The target is ribonuclease HI from Bacillus, or possibly one domain of it: MNVKIQFTYISKEKVVFESEWLPLDKANKVIKDLSETSRINGLQIIDEKGMEWTPKEARKLLEISASEPHNIRLFFDASFDKDTRDTGVGYVLYYNIGEKEIRLRRSRKLTNIEHSSEAEYIALYHVFDLIEEEELGGLDCMIYGDAKGVIMQMIGEWPCFDENLNRWLDRTEERVKKLKLQPSYRYIDRKQNIEAHRLSKKGMEGIEQDSKLERNGEEERE

The starting design is a 66-residue minibinder: GPVTRKDLIAAWRYYRALERAGIPFDEIDRILLGLLEENKDSPEMADFLRKIIALNRAQAAYARAQ

Modelled complex:
Amino acid sequence: MNVKIQFTYISKEKVVFESEWLPLDKANKVIKDLSETSRINGLQIIDEKGMEWTPKEARKLLEISASEPHNIRLFFDASFDKDTRDTGVGYVLYYNIGEKEIRLRRSRKLTNIEHSSEAEYIALYHVFDLIEEEELGGLDCMIYGDAKGVIMQMIGEWPCFDENLNRWLDRTEERVKKLKLQPSYRYIDRKQNIEAHRLSKKGMEGIEQDSKLERNGEEERE
Amino acid sequence: GPVTRKDLIAAWRYYRALERAGIPFDEIDRILLGLLEENKDSPEMADFLRKIIALNRAQAAYARAQ
């Protein structure tokens, strides 16, 4: 959430100051410092919708925002053996809530898959199982995958003329709409997608795994 | 003049926008056939539009079978 800080400097001339757009957490730190400064009146923040918030309200808004899930990141991959048609999918969810980081991992075996591109779309479709399980509908998310075709087709930069894959694209968009999501899709290299890849390999081998980890969100200073 | 990749993707995105808006498959077919006629002198665009038309008809057939 981005906001501007606004205040009036009091001298013989009254001058209104307004900041650039800032993340809410940074704005709250600056407001705290400014609230200790004399000759300032009307200290507030203004959100992107033009709503005005007092310093007290801005602190409460930050507390509420931090208590809600945010920084939602999803990773997916599929593994397909063209000789046996053994197929697995792997997907991972990360998000933050308060001081915690949450991670969910899934590995699944698929049956009746004819080619690898379909497996990649099925993996993508099933990342949204994690959104539903964690009740993250209506929130912004980033979706990462190393299947360039799937990513570029979901972004709308590549056409999708394969009838079956286009139907998966449609089903996925329909699911995104029902969940009230507006995902950002990003292509990444396999080296950046190792976790989802390993899970997809486990799924292909018939090892289905569900795990959830909660961790206190410690930053290097941070 | 020559058709660019941007022109092809614009046609693709237009088709997707019609589908997302819930325009019936038969109406999309009529719109795409009109675009094909307008672009009959551009072989690359005409070929691309024929692929989109074929896809829309396949999706219509699939929907009827459900």

The site consists of a target loop, Gly156 to Asp162, and an adjoining helical surface bearing Glu163, Asn166, Arg167, Asp170 and Glu173. The binder meets it with its first and third helices. Below, residues numbered above 150 belong to the target and all others to the binder.

All structures and binding outcomes here are computed predictions, not laboratory measurements. Each mutant is made from, and compared with, the best design so far, called the baseline.

The first mutant is Y62V, in the binder's third helix, where Tyr62 lies against the target's Arg167. In the prediction, the replacement appears to compromise binding severely. No reliable complex emerges. A short, branched valine probably cannot cover the arginine side chain as a broad ring does.

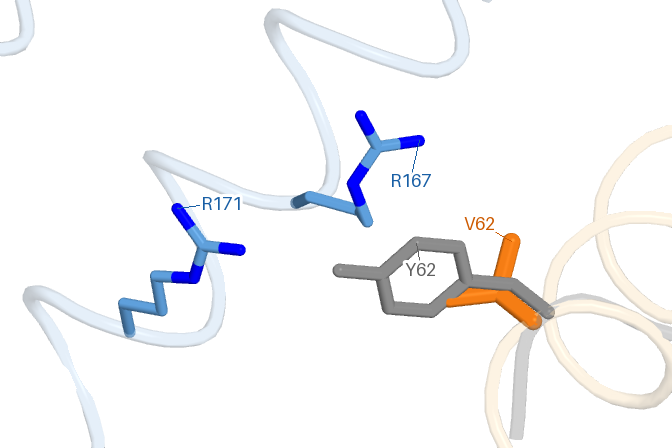
Y62V beside target Arg167 and Arg171, with the old side chain gray, the new one orange and target residues blue. Only one of the repeated predictions is pictured each time, with dashes for its possible hydrogen bonds; the text goes by what most predictions agree on, which may be fewer bonds.

R5H/D7E alters the first helix. Arg5 donates a hydrogen bond to the backbone of Glu157, while Asp7 makes no lasting target contact. Predicted binding rises, and this mutant becomes the baseline. His5 only grazes Glu157, and Glu7 stays clear of the target, so the contacts do not explain the gain.

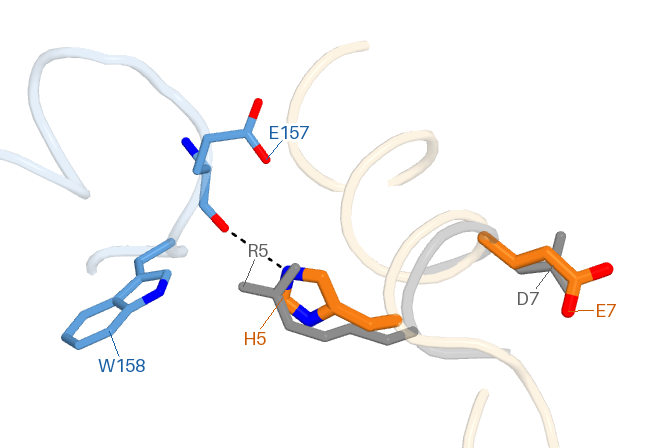
R5H/D7E with target Glu157 and Trp158.

F48I/A58I/Y62H changes three contacts along the third helix: Phe48 with Pro159 and Phe161, Ala58 with Glu163, and Tyr62 with Arg167. Modeling suggests that the combination greatly loosens binding. The binder has no dependable placement. Lost aromatic surface or crowding at position 58 could be responsible, but the effects cannot be separated.

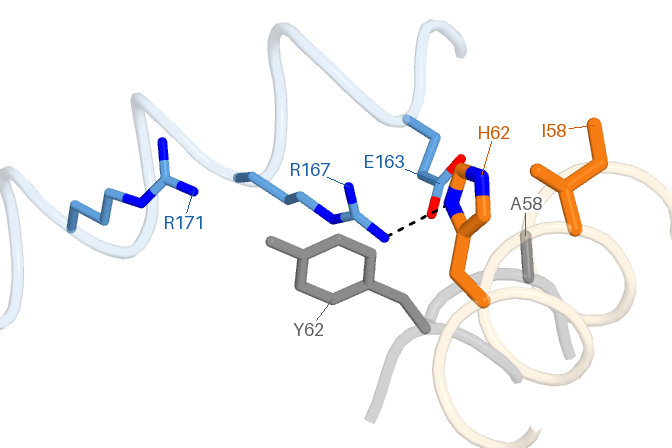
Y62H and A58I with target Glu163, Arg167 and Arg171.

In R20L/L55V/Q59R, the outgoing Arg20 forms a salt bridge with Glu173, and Leu55 nestles among Phe161, Glu163 and Asn166. Gln59 rests on Arg167 and hydrogen-bonds to it and to the Glu163 backbone. Here the prediction is that binding is sharply down. The complex is too uncertain to read, though removing a charge pair while shortening a packing side chain could plausibly weaken both helices' hold.

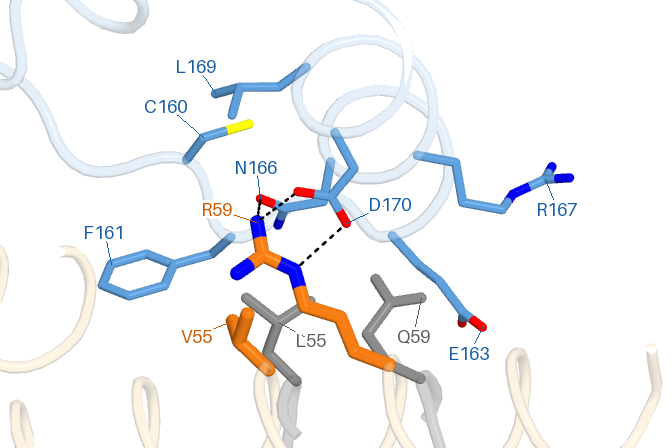
L55V and Q59R with target Phe161, Glu163, Asn166, Arg167 and Asp170.

I9F/A58P replaces Ile9, which touches Glu157, and Ala58, which touches Glu163. With these in place, the target is expected to be engaged far worse than by the baseline. No credible pose results. Proline lacks the amide hydrogen that a helix needs and may distort the third helix, although the bulkier Phe9 could also interfere.

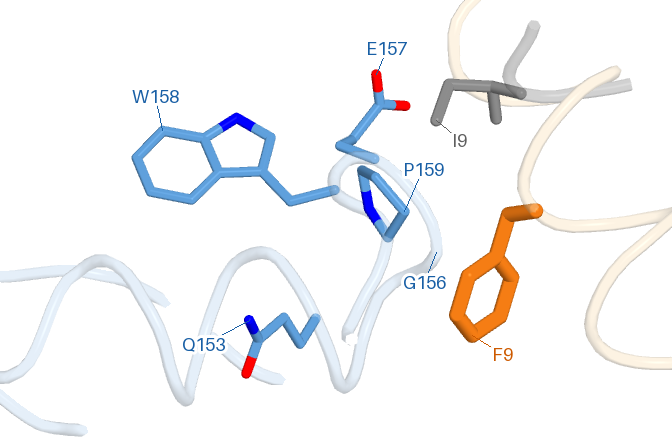
I9F with the target loop around Gly156, Glu157 and Pro159.

R16I acts on the first helix, where Arg16 forms salt bridges with both Asp170 and Glu173. Predicted affinity is heavily compromised. The model finds no convincing arrangement, probably because isoleucine offers the two carboxylates neither charge nor hydrogen bonds.

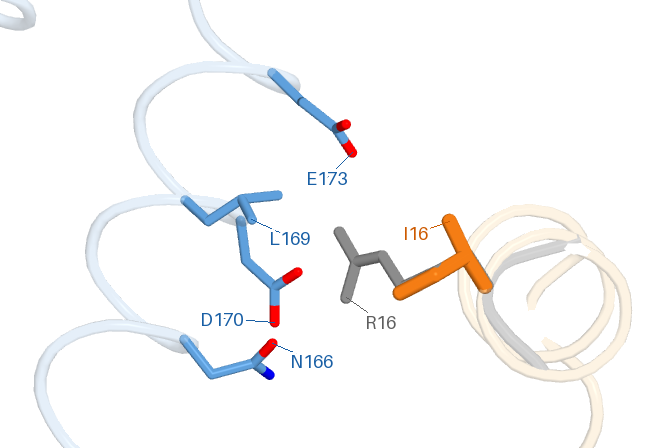
R16I, laid onto the baseline pose, with target Asn166, Leu169, Asp170 and Glu173.

R13S/A58L concerns Arg13, which hydrogen-bonds to the Gly156 backbone and pairs with Glu157, and Ala58, next to Glu163. The pair appears, by computation, to weaken binding drastically. The docking is again uncertain. Serine may be too short to reach the loop, or leucine too large for the alanine's place.

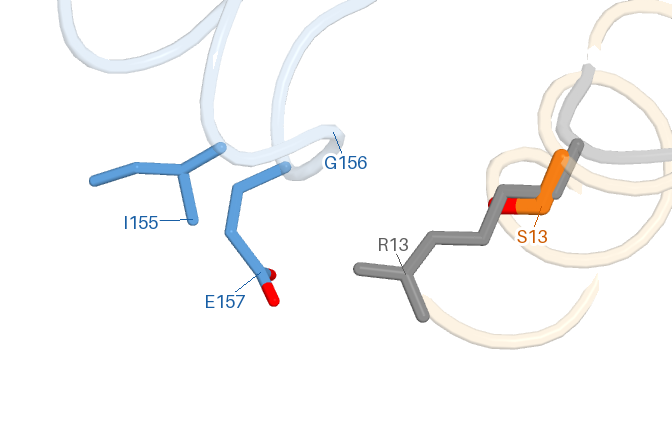
R13S with target Ile155, Gly156 and Glu157.

Y62F removes only the hydroxyl from the ring that lies on Arg167. Binding drops in the model. Phe62 still lies on the arginine, so the contacts give no direct explanation. The milder loss than with valine suggests that the ring does much of the work and the hydroxyl adds something further.

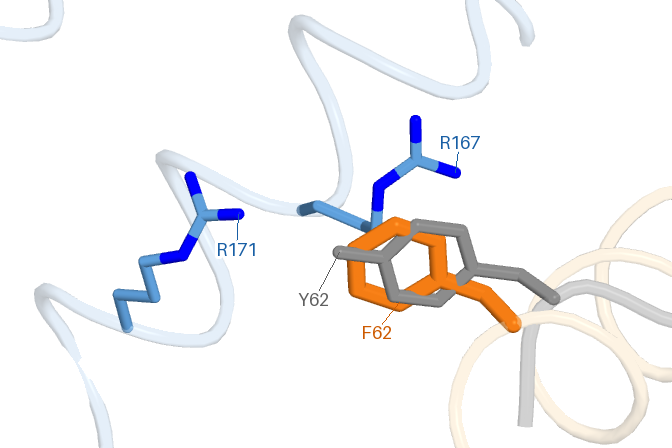
Y62F with target Arg167 and Arg171.

Q59R, now made alone, replaces the glutamine that bonds to Arg167 and the Glu163 backbone. The modeled complex suggests looser binding. Arg59 turns to hydrogen-bond with Asn166 and pair with Asp170, abandoning the earlier partners, and Leu55 loses touch with Glu163. The new salt bridge apparently does not repay these losses.

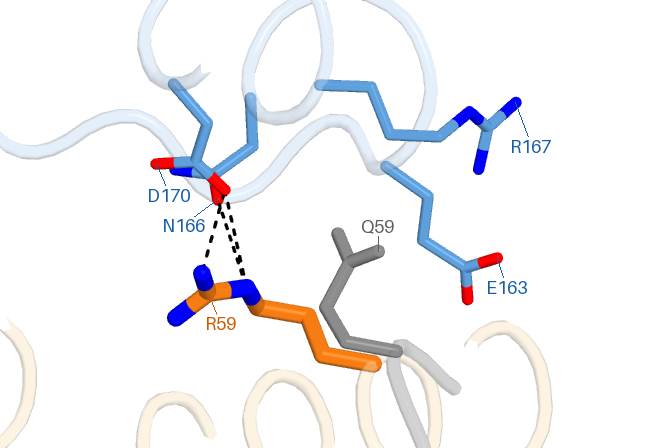
Q59R with target Glu163, Asn166, Arg167 and Asp170.

Q59E exchanges the same bonding amide for a carboxylate of similar size. By prediction, binding is steeply down. No trustworthy pose remains. Although glutamate might pair with Arg167, it cannot donate a hydrogen bond, and it brings negative charge close to Glu163 and Asp170, which may explain the loss.

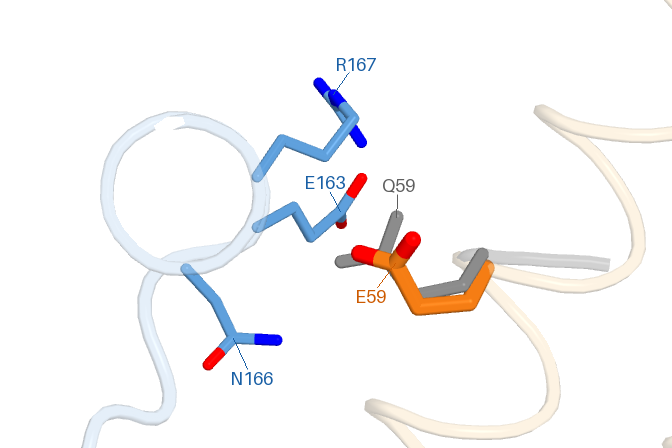
Q59E with target Glu163, Asn166 and Arg167.

R13Q puts a neutral amide in place of the arginine that contacts Gly156 and Glu157. With it, the target is predicted to be engaged far better, and the mutant becomes the baseline. Gln13 keeps the hydrogen bond to the Gly156 backbone and gives up the salt bridge. That charge pair is evidently dispensable. The shorter glutamine may make the backbone bond with less strain, but the contacts alone do not account for so large a gain.

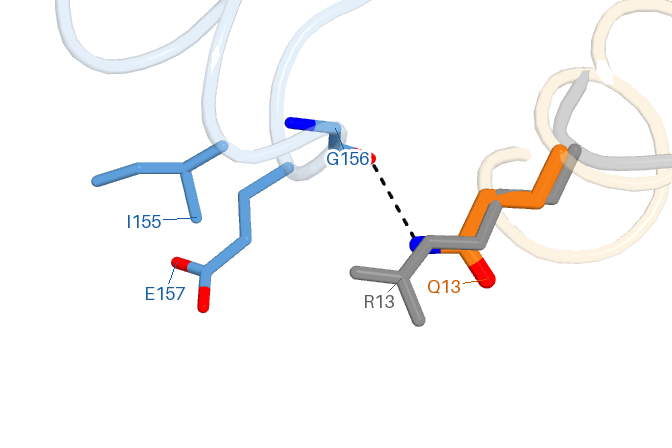
R13Q with target Ile155, Gly156 and Glu157.

R16H substitutes an imidazole for the group bridging Asp170 and Glu173. Computed affinity is badly compromised. The binder has no well-defined position. Histidine is polar but shorter and mostly uncharged, so this result and R16I together suggest a need for arginine's reach and charge.

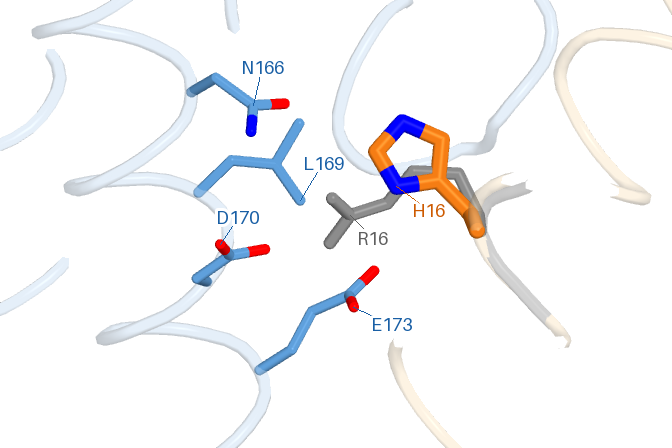
R16H, laid onto the baseline pose, with target Asn166, Leu169, Asp170 and Glu173.

H5R/R16N/L55I restores arginine where His5 brushes Glu157, replaces the Arg16 that pairs with both acids, and reshapes Leu55 beside Phe161, Glu163 and Asn166. In the prediction, this appears to damage binding severely. No reliable interface forms. Given the single mutants, losing Arg16 could suffice, leaving the effect of Ile55 unknown.

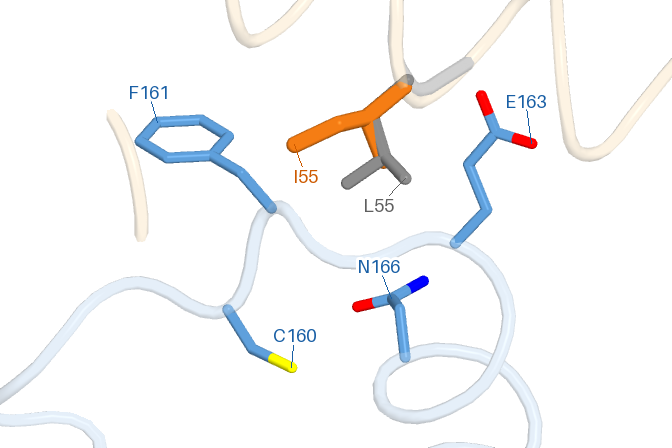
L55I, laid onto the baseline pose, with target Cys160, Phe161, Glu163 and Asn166.

E19R/Q59N/A60G involves both helices. Glu19 sits near the like-charged Asp170, Gln59 bonds to Arg167 and the Glu163 backbone, and Ala60 has no regular target contact. Modeled binding rises, and all three replacements enter the baseline. Arg19 forms a salt bridge with Asp170. Asn59 keeps the packing and hydrogen bond with Arg167 but not the bond to Glu163, and Gly60 remains out of contact. Arg20 also gains packing against Glu173 and a backbone hydrogen bond to Lys177. Turning repulsion into attraction at position 19 is a plausible cause, though no mutant isolates it.

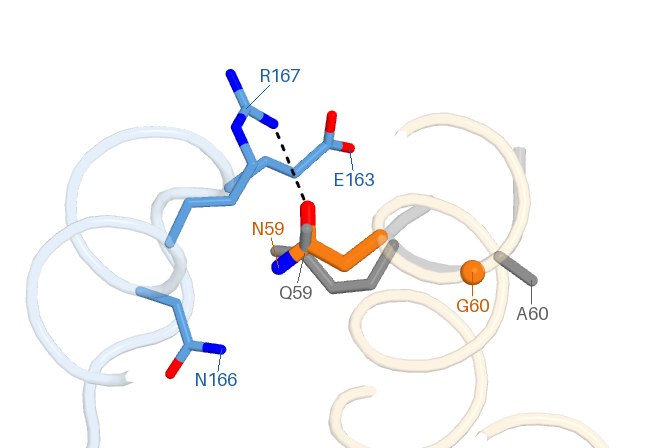
Q59N and A60G with target Glu163, Asn166 and Arg167.

I9V trims one carbon from Ile9, which now rests on Glu157 and Pro159. The model suggests essentially no change in binding, and the baseline keeps isoleucine. Val9 only skims Gly156 and Glu157, implying that close packing here contributes little.

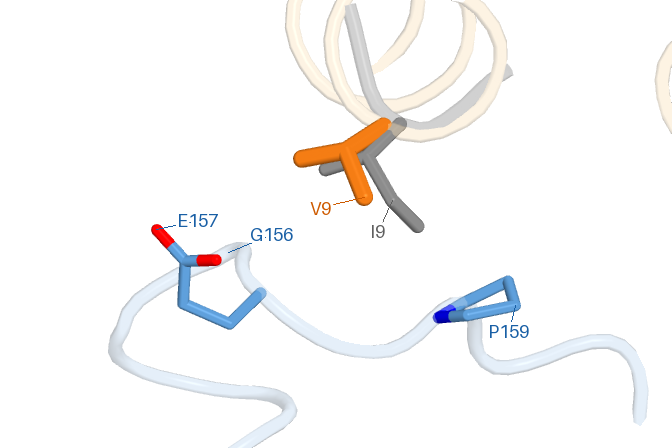
I9V with target Gly156, Glu157 and Pro159.

R16Y/L55H/Y62W places new rings at three contacts. Arg16 now bonds to Asn166 as well as both acids, Leu55 meets Phe161, Glu163 and Asn166, and Tyr62 covers Arg167. The forecast is that binding is far down. Tyr16 hydrogen-bonds to Asn166 and Asp170 and touches Leu169. His55 packs against and bonds to Asn166 and Phe161, the latter through its backbone, and Trp62 stays on Arg167. However, Asn59 shifts its hydrogen bond from Arg167 to Asn166, and Arg20 loses its recently gained contacts. The added hydrogen bonds probably cannot make up for the salt bridges of Arg16, although any of the replacements may contribute.

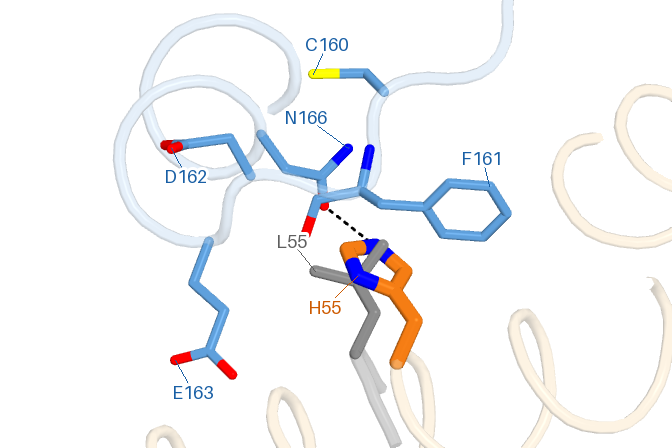
L55H with target Phe161, Asp162, Glu163 and Asn166.

R19M/R20Y/Y62I replaces the arginine paired with Asp170, the arginine contacting Glu173 and Lys177, and the tyrosine on Arg167. With these replacements, predicted engagement is much poorer than the baseline's. The model settles on no clear pose. Two positive charges leave an acidic surface, and position 62 receives a branched residue resembling the earlier valine. Either change could be costly.

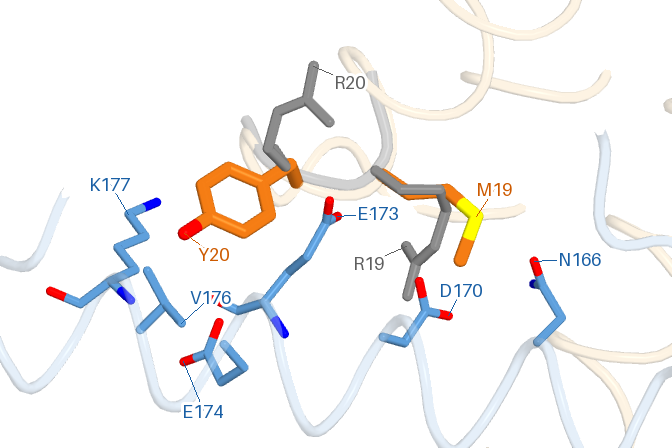
R20Y and R19M, laid onto the baseline pose, with target Asp170, Glu173, Glu174 and Lys177.

R20G/K51R/N59Q removes the Arg20 side chain from Glu173, changes the Lys51 lying against Phe161, and lengthens the Asn59 bonded to Arg167. Predicted affinity is about unaltered, and the baseline stands. Gly20 retains the backbone hydrogen bond to Lys177, and Arg51 still lies on Phe161. Gln59 packs against Arg167 and bonds to the Glu163 backbone, while Arg16 loses its bond to Asn166. The Arg20 salt bridge therefore seems expendable, unless the other replacements compensate for it.

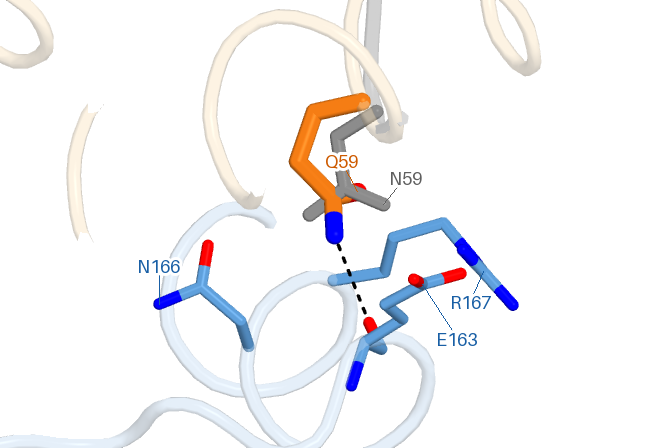
N59Q with target Glu163, Asn166 and Arg167.

The best design carries R5H/D7E/R13Q/E19R/Q59N/A60G. It is predicted to bind far better than the starting design, through a confidently modeled interface.

Its sequence is: GPVTHKELIAAWQYYRALRRAGIPFDEIDRILLGLLEENKDSPEMADFLRKIIALNRANGAYARAQ

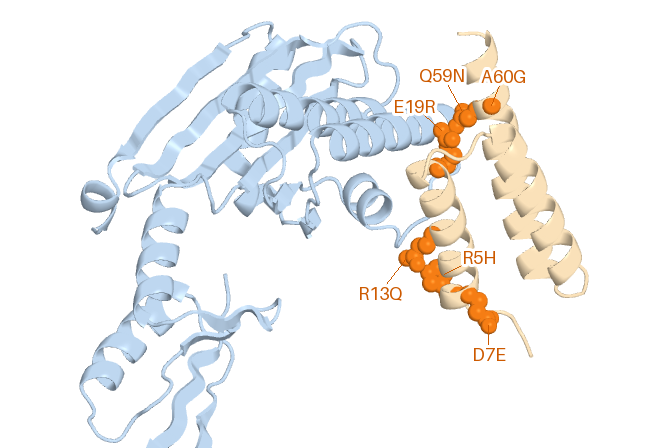
The whole final complex, with the target pale blue, the binder pale orange and side chains that differ from the start as orange spheres.

For this target, the predictions favor positive charge facing Asp170 and Glu173, above all from binder Arg16, probably supported by Arg19. They favor tyrosine at 62 over Arg167, a neutral amide at 59, and glutamine at 13 to bond with the Gly156 backbone. The loop segment from Pro159 to Phe161 is covered by Trp12, Phe48, Ile52 and Leu55, with Lys51 alongside. Largely hydrophobic packing seems appropriate there, although none of these positions was tested alone. Positions 9, 20 and 51 appear more tolerant.

The predictions disfavor replacing Arg16, putting either charge at 59, and removing the ring or hydroxyl at 62. An acid at 19 and bulk or proline at 58 are also suspect, on the weaker evidence of combined replacements. A salt bridge is not automatically an advantage: modeled binding improves when one is lost at position 13 and declines when one is gained at 59.